Scientist: What is the starting design, and how does it sit on its target, a BamE domain-containing outer membrane protein assembly factor from Pseudomonadota?

Target sequence: MKLFGMTLLLAGLLGACTPSAGVLEPGKSALPQVLAQMGQPSMVWAGENGALLMEFAHTPPGHENFMARIGADGVLISLQQVLTEENAALIKEGMSRDQVRQTLGRPARVDAATSGRSGEQWHWPLDGARPPVWQLDVQFGASGTVMDVHRSRTQPGTRS

Starting binder: DNLRIVLKIKSKDGDGTQTFTFDTEEIMEAAKEEGEELEKMSREELIAKVKEERSPETVLLLIAKFVLELQKKGESQSLKLVIVLMEISKALN

A model of the two together, with the target as the first chain:
Amino acid sequence: MKLFGMTLLLAGLLGACTPSAGVLEPGKSALPQVLAQMGQPSMVWAGENGALLMEFAHTPPGHENFMARIGADGVLISLQQVLTEENAALIKEGMSRDQVRQTLGRPARVDAATSGRSGEQWHWPLDGARPPVWQLDVQFGASGTVMDVHRSRTQPGTRS
Amino acid sequence: DNLRIVLKIKSKDGDGTQTFTFDTEEIMEAAKEEGEELEKMSREELIAKVKEERSPETVLLLIAKFVLELQKKGESQSLKLVIVLMEISKALN
């Protein structure tokens, strides 16, 4: 009884002062709690109404990408791992870099333009294997829009 | 390691948007270098200037102004920048 009551008081005080210990709840968690739990974002997009989209790209790069949507009131709307097959299927020719990044999060690798390729190429792992076996490849053109989307094996049958 | 922020602002003519991108280093350097001049200007003056000019330089100065005001409150750097984005988005749109 006393130990349980004291634990609740300490947990209540510490929980209120240390939001990193709690689980994030859409509709309830505030922006400071989101940042405390998720760490430093890699990108933040502010829309026309003060709502935010925040990218949290976890280590190792390209294995988990979280997107937090924050309402104009500073309250969490949703937190999702966006590097999924469903989202990969949404990448189409003509999409901008920002549209692709908001869909899948930070790529695991960016290859710069070369004399044979007029734009960057972005890569994400597509499976949960460690190391990954399959990756999504997105080729951008000189205009910065998607020219080609395909899948490739990262390294067949080889462990890293 | 370096946070990049993207701010979308309605076009001056109302038919579309302009997008401005900055990283944390640019913002903090502007706040450091322009701090004295920014103290002489109000938020309202800078907001009006951005609404008229819509240049990357004026937007950066507005962000720096808001950051300097929040530094007086002792908030963390990431939280400051995110709050500034929300406030500026509302003020400009």

Colleague: The structures and binding effects described here are inferred by computation, not observed. This 93-residue minibinder lays its first strand along a target strand, with binder R4, V6 and K8 making backbone hydrogen bonds to target S42, V44 and A46. Its fourth helix covers the neighboring surface, from target L31, P32 and L35 across to L52 and the loop around A72. This design is the first baseline, the best so far against which each mutant is compared.

Scientist: Take I5→N in the binder's first strand, where the isoleucine only grazes target V44.

Colleague: The predicted effect is strongly negative. Asparagine still grazes V44, but binder L85 loses target A46, and binder N93 loses its hydrogen bond to the target E48 backbone. A polar side chain probably undermines the hydrophobic packing that holds this strand in place.

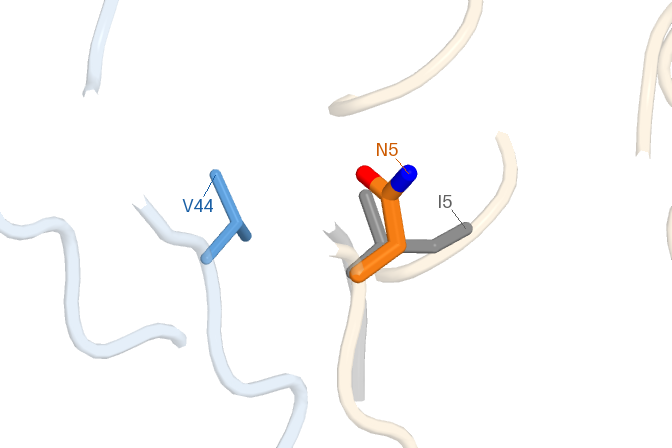
Binder I5→N beside target V44, with the old side chain gray, the new one orange and target residues blue. Throughout, dashed lines are the polar contacts of just the one model drawn; a bond that most other predictions lack is treated as absent in the text.

Scientist: What about N93→F? The binder's terminal asparagine rests against target E48 and hydrogen-bonds to its backbone.

Colleague: It is predicted to be tolerated, with no real gain, so the baseline stays. Phenylalanine still rests on E48, though the hydrogen bond goes and binder K10 leaves E48. That bond appears dispensable.

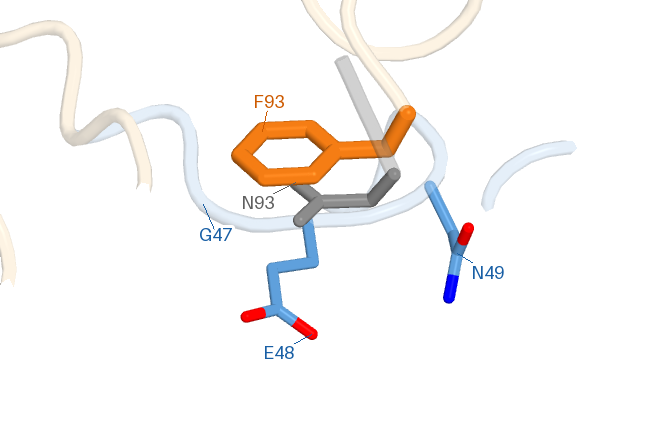
Binder N93→F with target G47, E48 and N49.

Scientist: And D1→N/L7→M/L79→I? Binder D1 brushes target Q40, strand residue L7 brushes target A46, and helix residue L79 lies against target L31, P32 and L35.

Colleague: The calculation disfavors it. N1 gains a backbone hydrogen bond to Q40 and M7 stays marginal, while I79 keeps only L35 and binder L85 loses A46. Reduced coverage of the target's hydrophobic helix may be responsible, but the swaps can't be separated.

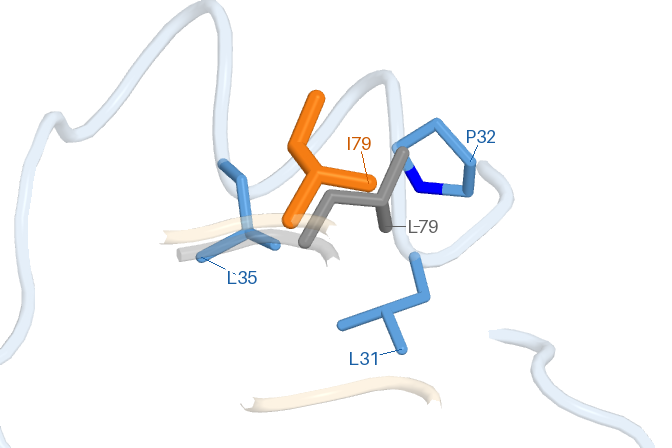
Binder L79→I with target L31, P32 and L35.

Scientist: How does K10→E/L85→K/N93→L fare? Binder K10 and N93 both touch target E48, and L85 sits on target V44 and A46.

Colleague: It is predicted to be severely damaging, and the binder finds no reliable placement. Plausibly, lysine puts a charge on a nonpolar patch while glutamate repels E48, though neither explanation is isolated.

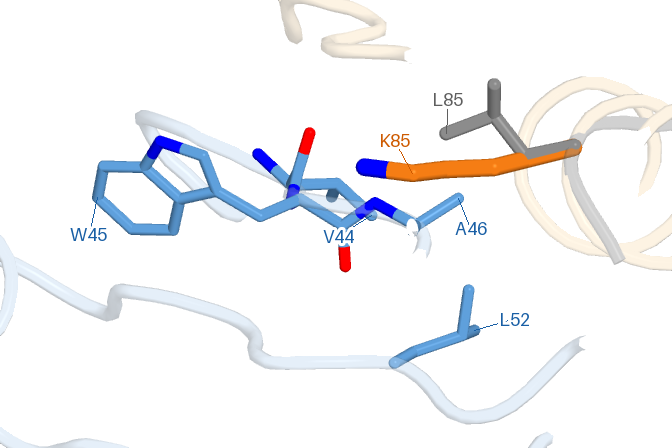
Binder L85→K, with the mutant laid onto the earlier design's pose, near target V44, W45, A46 and L52.

Scientist: Suppose the only swap is L7→F, at the binder leucine that scarcely reaches target A46.

Colleague: Predicted affinity decreases sharply. The ring does settle against A46, but binder L85 loses its contact there. Extra bulk may crowd the junction between the binder's strand and helix, so a new contact need not be a gain.

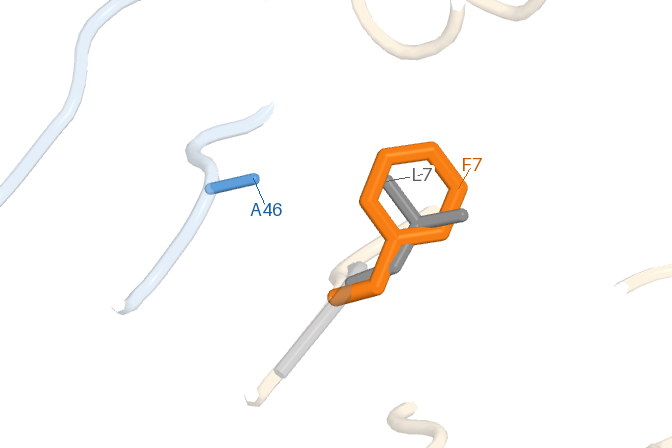
Binder L7→F beside target A46.

Scientist: What does K90→M do? This lysine on the binder's fourth helix touches target G50 and A72 and hydrogen-bonds to the A72 backbone.

Colleague: Predicted affinity is essentially unchanged, and the baseline stands. Methionine merely skims target N49 and G50, which suggests that the lysine's contacts at this edge are not essential.

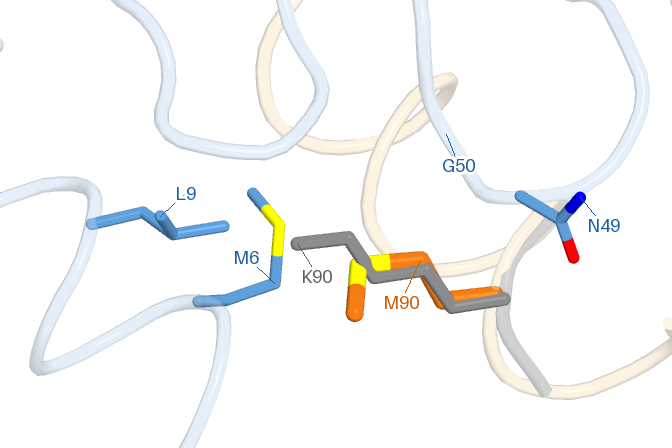
Binder K90→M, with the old binder laid onto the new pose, near target M6, L9, N49 and G50.

Scientist: And S78→T, on the same helix? The serine makes only glancing contact with target L35 and Q40.

Colleague: The predicted effect is positive, and this becomes the baseline. Threonine fits against target L35, Q40 and P41 and hydrogen-bonds to Q40. Its added methyl beside a hydroxyl seems to suit this partly greasy, partly polar spot, at least in this design.

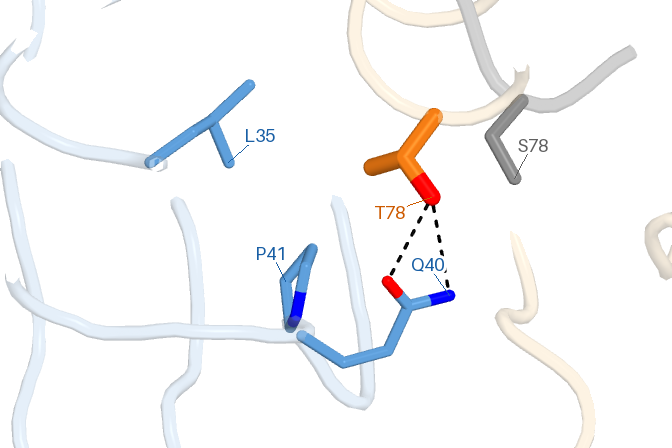
Binder S78→T with target L35, Q40 and P41.

Scientist: What comes of L7→Y/T78→Y/M86→W? Binder L7 grazes target A46, T78 has the contacts just described, and helix residue M86 lies on target L52 and A72.

Colleague: It is heavily disfavored by the calculation. Y7 reaches A46, and Y78 touches target L35, G39 and Q40 without the hydrogen bond. W86 trades its partners for target D73 and G74 and bonds to the target G50 backbone. Binder V82 gains target L35, but L79 loses target L31 and K90 its bond to A72. These large rings probably disturb the helix's seating, and the tyrosine echoes L7→F.

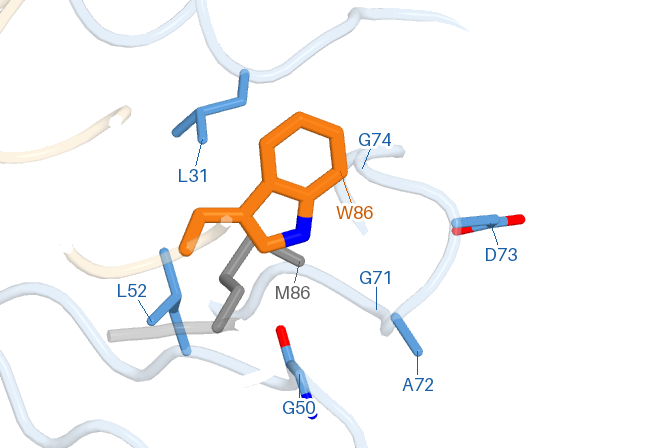
Binder M86→W with target L31, G50, L52 and the G71 to G74 loop.

Scientist: What about M86→H alone, replacing that methionine on target L52 and A72?

Colleague: Predicted affinity decreases. Histidine hydrogen-bonds to the backbones of target G50 and A72 and still touches A72, but leaves L52. Binder K90 also loses G50 and A72. In this setting, the new bonds apparently don't repay the lost packing.

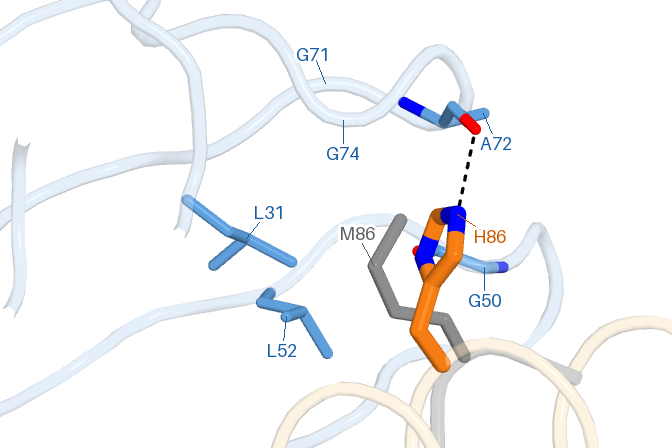
Binder M86→H with target L31, G50, L52, G71, A72 and G74.

Scientist: Consider L3→Y/V82→R/S89→H. Binder L3, just before the strand, covers target P41 through V44. On the helix, V82 touches target L31 and M54, and S89 bonds to the backbones of target G47 and G50.

Colleague: The predicted effect is very negative, with no dependable binding arrangement. Every swap adds bulk, and arginine brings a charge to a hydrophobic patch. Any of them could be responsible.

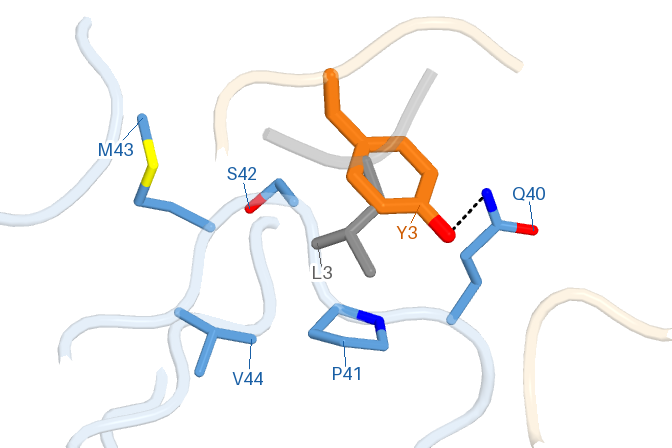
Binder L3→Y with target Q40, P41, S42, M43 and V44.

Scientist: And L3→M/I83→T/L85→V? Besides that same L3, it changes binder I83, which skims target L31, and L85, which sits on target V44 and A46.

Colleague: This mutant is predicted to be advantageous, so all its swaps enter the baseline. M3 lies against target Q40, P41 and V44, and binder D1 gains a backbone hydrogen bond to Q40. T83 still skims L31, and V85 only brushes target A46 and L52. Binder T78 loses P41, and V82 loses target M54. Flexible methionine and smaller helix residues may let the binder settle differently, but the contacts don't clearly explain the gain.

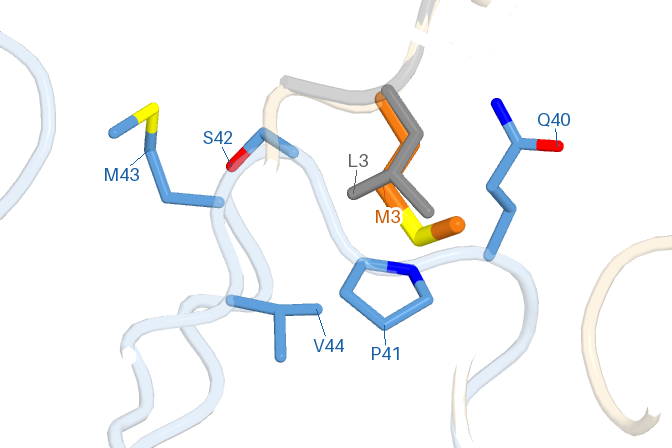
Binder L3→M with target Q40, P41, S42, M43 and V44.

Scientist: How about I5→F/V50→A/M86→H? Binder I5 grazes target V44, binder V50 on the second helix has no lasting target contact, and M86 rests on target L52 and A72.

Colleague: Predicted affinity increases, making this the baseline. F5 sits against V44, while binder A50 still has no stable contact. H86 bonds to the backbones of target G50 and G71 and keeps both L52 and A72. Meanwhile binder M3 loses V44, L79 loses target L31, and S89 loses its bond to G50.

Scientist: Yet histidine was disfavored earlier.

Colleague: There it gave up L52. The changed surroundings may now let it pack and hydrogen-bond together, or the other swaps may carry the gain.

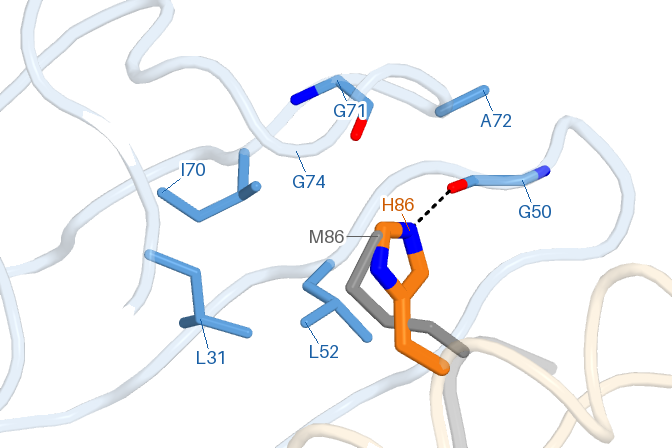
Binder M86→H with target L31, G50, L52, I70, G71, A72 and G74.

Scientist: What of K8→N/D15→K/S42→T? Binder K8 pairs with the target A46 backbone and touches target G47. Binder loop residues D15 and S42 make no persistent target contact.

Colleague: The predicted effect is neutral, and the swaps aren't kept. N8 retains the backbone pairing but loses G47, the loop positions remain uninvolved, and binder T17 gains a hydrogen bond to target E48. The pairing presumably survives because it doesn't use the side chain.

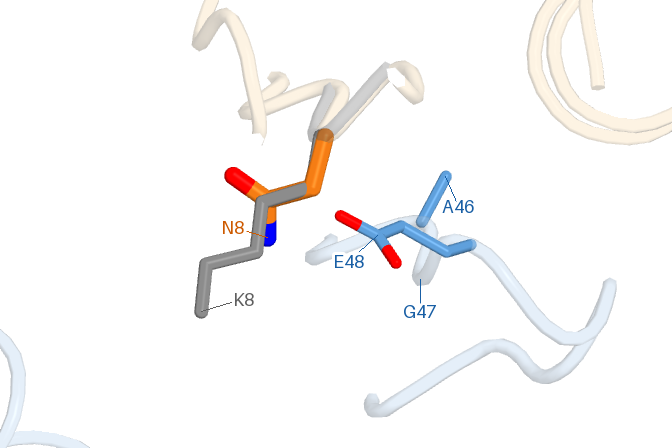
Binder K8→N with target A46, G47 and E48.

Scientist: What if T78→S restores the serine? The binder's threonine currently touches target L35 and Q40 and hydrogen-bonds to Q40.

Colleague: The reversal is predicted to be tolerated, with little difference, so threonine stays. Serine loses the packing but keeps the hydrogen bond, which it lacked in the starting design. That bond may matter more than the methyl, whose value seems to depend on the surroundings.

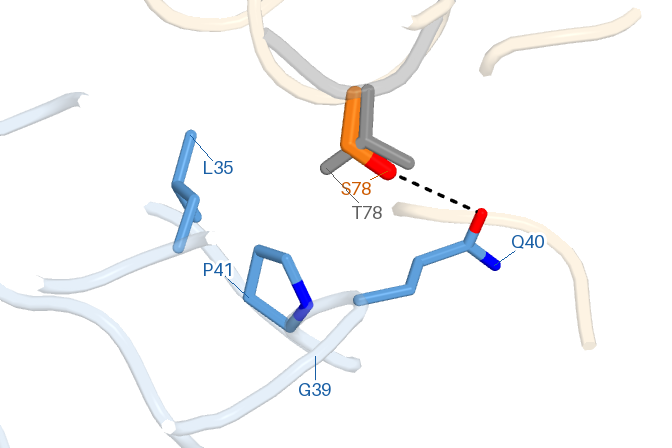
Binder T78→S with target L35, G39, Q40 and P41.

Scientist: And F5→W/L79→I/N93→Y? Binder F5 lies on target V44, L79 on target P32 and L35, and N93 on target E48.

Colleague: Predicted affinity decreases steeply. The new residues keep those partners, Y93 adds a hydrogen bond to E48, and binder K90 gains target G50. However, binder T78 and S89 lose their bonds to target Q40 and G47, and K10 leaves E48. Oversized tryptophan or the differently branched isoleucine might shift the helix, but neither is isolated.

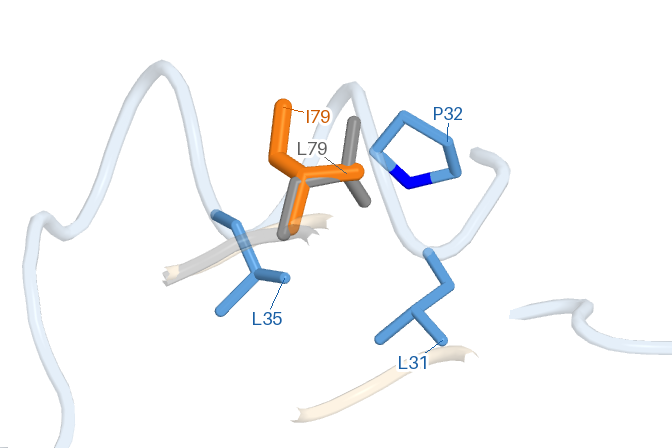
Binder L79→I with target L31, P32 and L35.

Scientist: What happens with R4→F/K8→L/H86→Y? Binder R4 and K8 pair with the target strand and touch its M43 and G47, respectively. H86 rests on target L52 and A72 and bonds to the target G50 and G71 backbones.

Colleague: It is disfavored by the calculation. F4 and L8 preserve their contacts. Y86 keeps histidine's and extends them, touching target G50, A51 and G74 and bonding to the A72 and G74 backbones. Binder S89 gains target A46, but K90 loses A72 and K10 loses target E48. The contacts don't explain the decline well, though exposing greasy side chains on the strand could contribute.

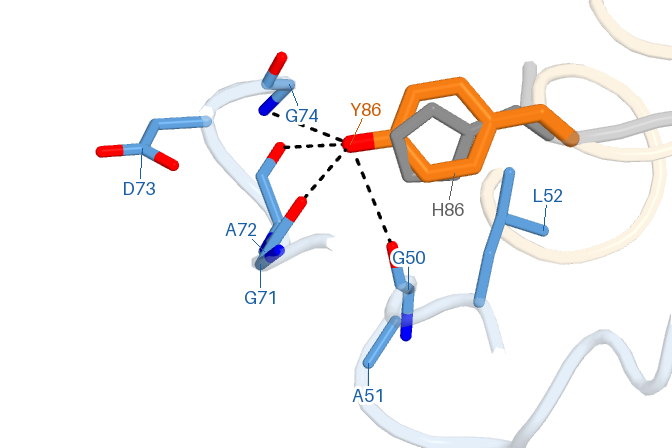
Binder H86→Y with target G50, A51, L52 and the G71 to G74 loop.

Scientist: And K8→T alone, at the binder lysine that pairs with target A46 and touches G47?

Colleague: Predicted affinity hardly moves, and the baseline holds. Threonine loses G47 but keeps the backbone pairing, again suggesting that the main chain does the work here.

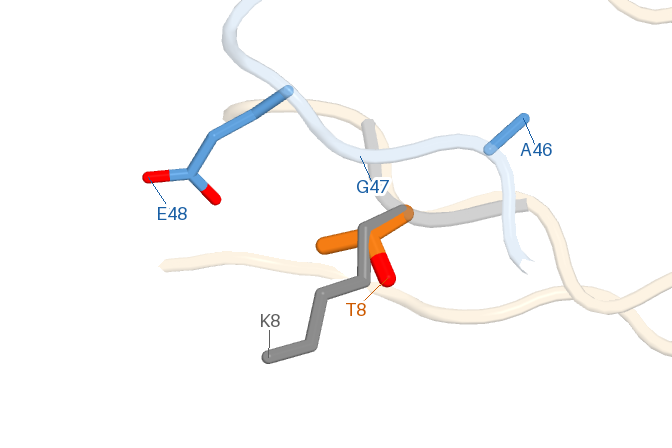
Binder K8→T with target A46, G47 and E48.

Scientist: Which design is best overall?

Colleague: The one carrying L3→M/I5→F/V50→A/S78→T/I83→T/L85→V/M86→H. Its modelled interface is confident, and the calculation strongly favors it over the start.

Final binder: DNMRFVLKIKSKDGDGTQTFTFDTEEIMEAAKEEGEELEKMSREELIAKAKEERSPETVLLLIAKFVLELQKKGESQTLKLVTVVHEISKALN

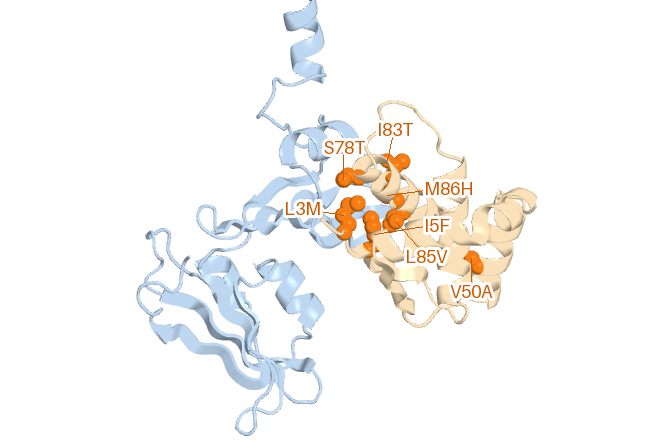
The whole final complex, with the target pale blue, the binder pale orange and side chains that differ from the start as orange spheres.

Scientist: So what does this target want from a binder?

Colleague: The predictions favor a strand paired through binder positions 4, 6 and 8 with target S42, V44 and A46, beside a helix covering the hydrophobic surface. On the binder, position 5 suits a hydrophobic residue such as phenylalanine, and position 78 a small hydroxyl side chain reaching target Q40. Leucine at 79 and valine at 82 cover the target helix from L31 to L35. The best design also has methionine at 3, valine at 85, serine at 89 and a histidine at 86 that both touches target L52 and bonds to nearby backbone, though their individual benefits are unproven. Binder positions 8, 90 and 93 allow some variation.

The predictions disfavor asparagine at binder position 5 and phenylalanine at 7. Less certainly, because the swaps come in groups, they argue against charges at 82 and 85, isoleucine at 79, tryptophan at 5 and large rings at 78 and 86. They favor a close fit of strand and helix over simply adding contacts.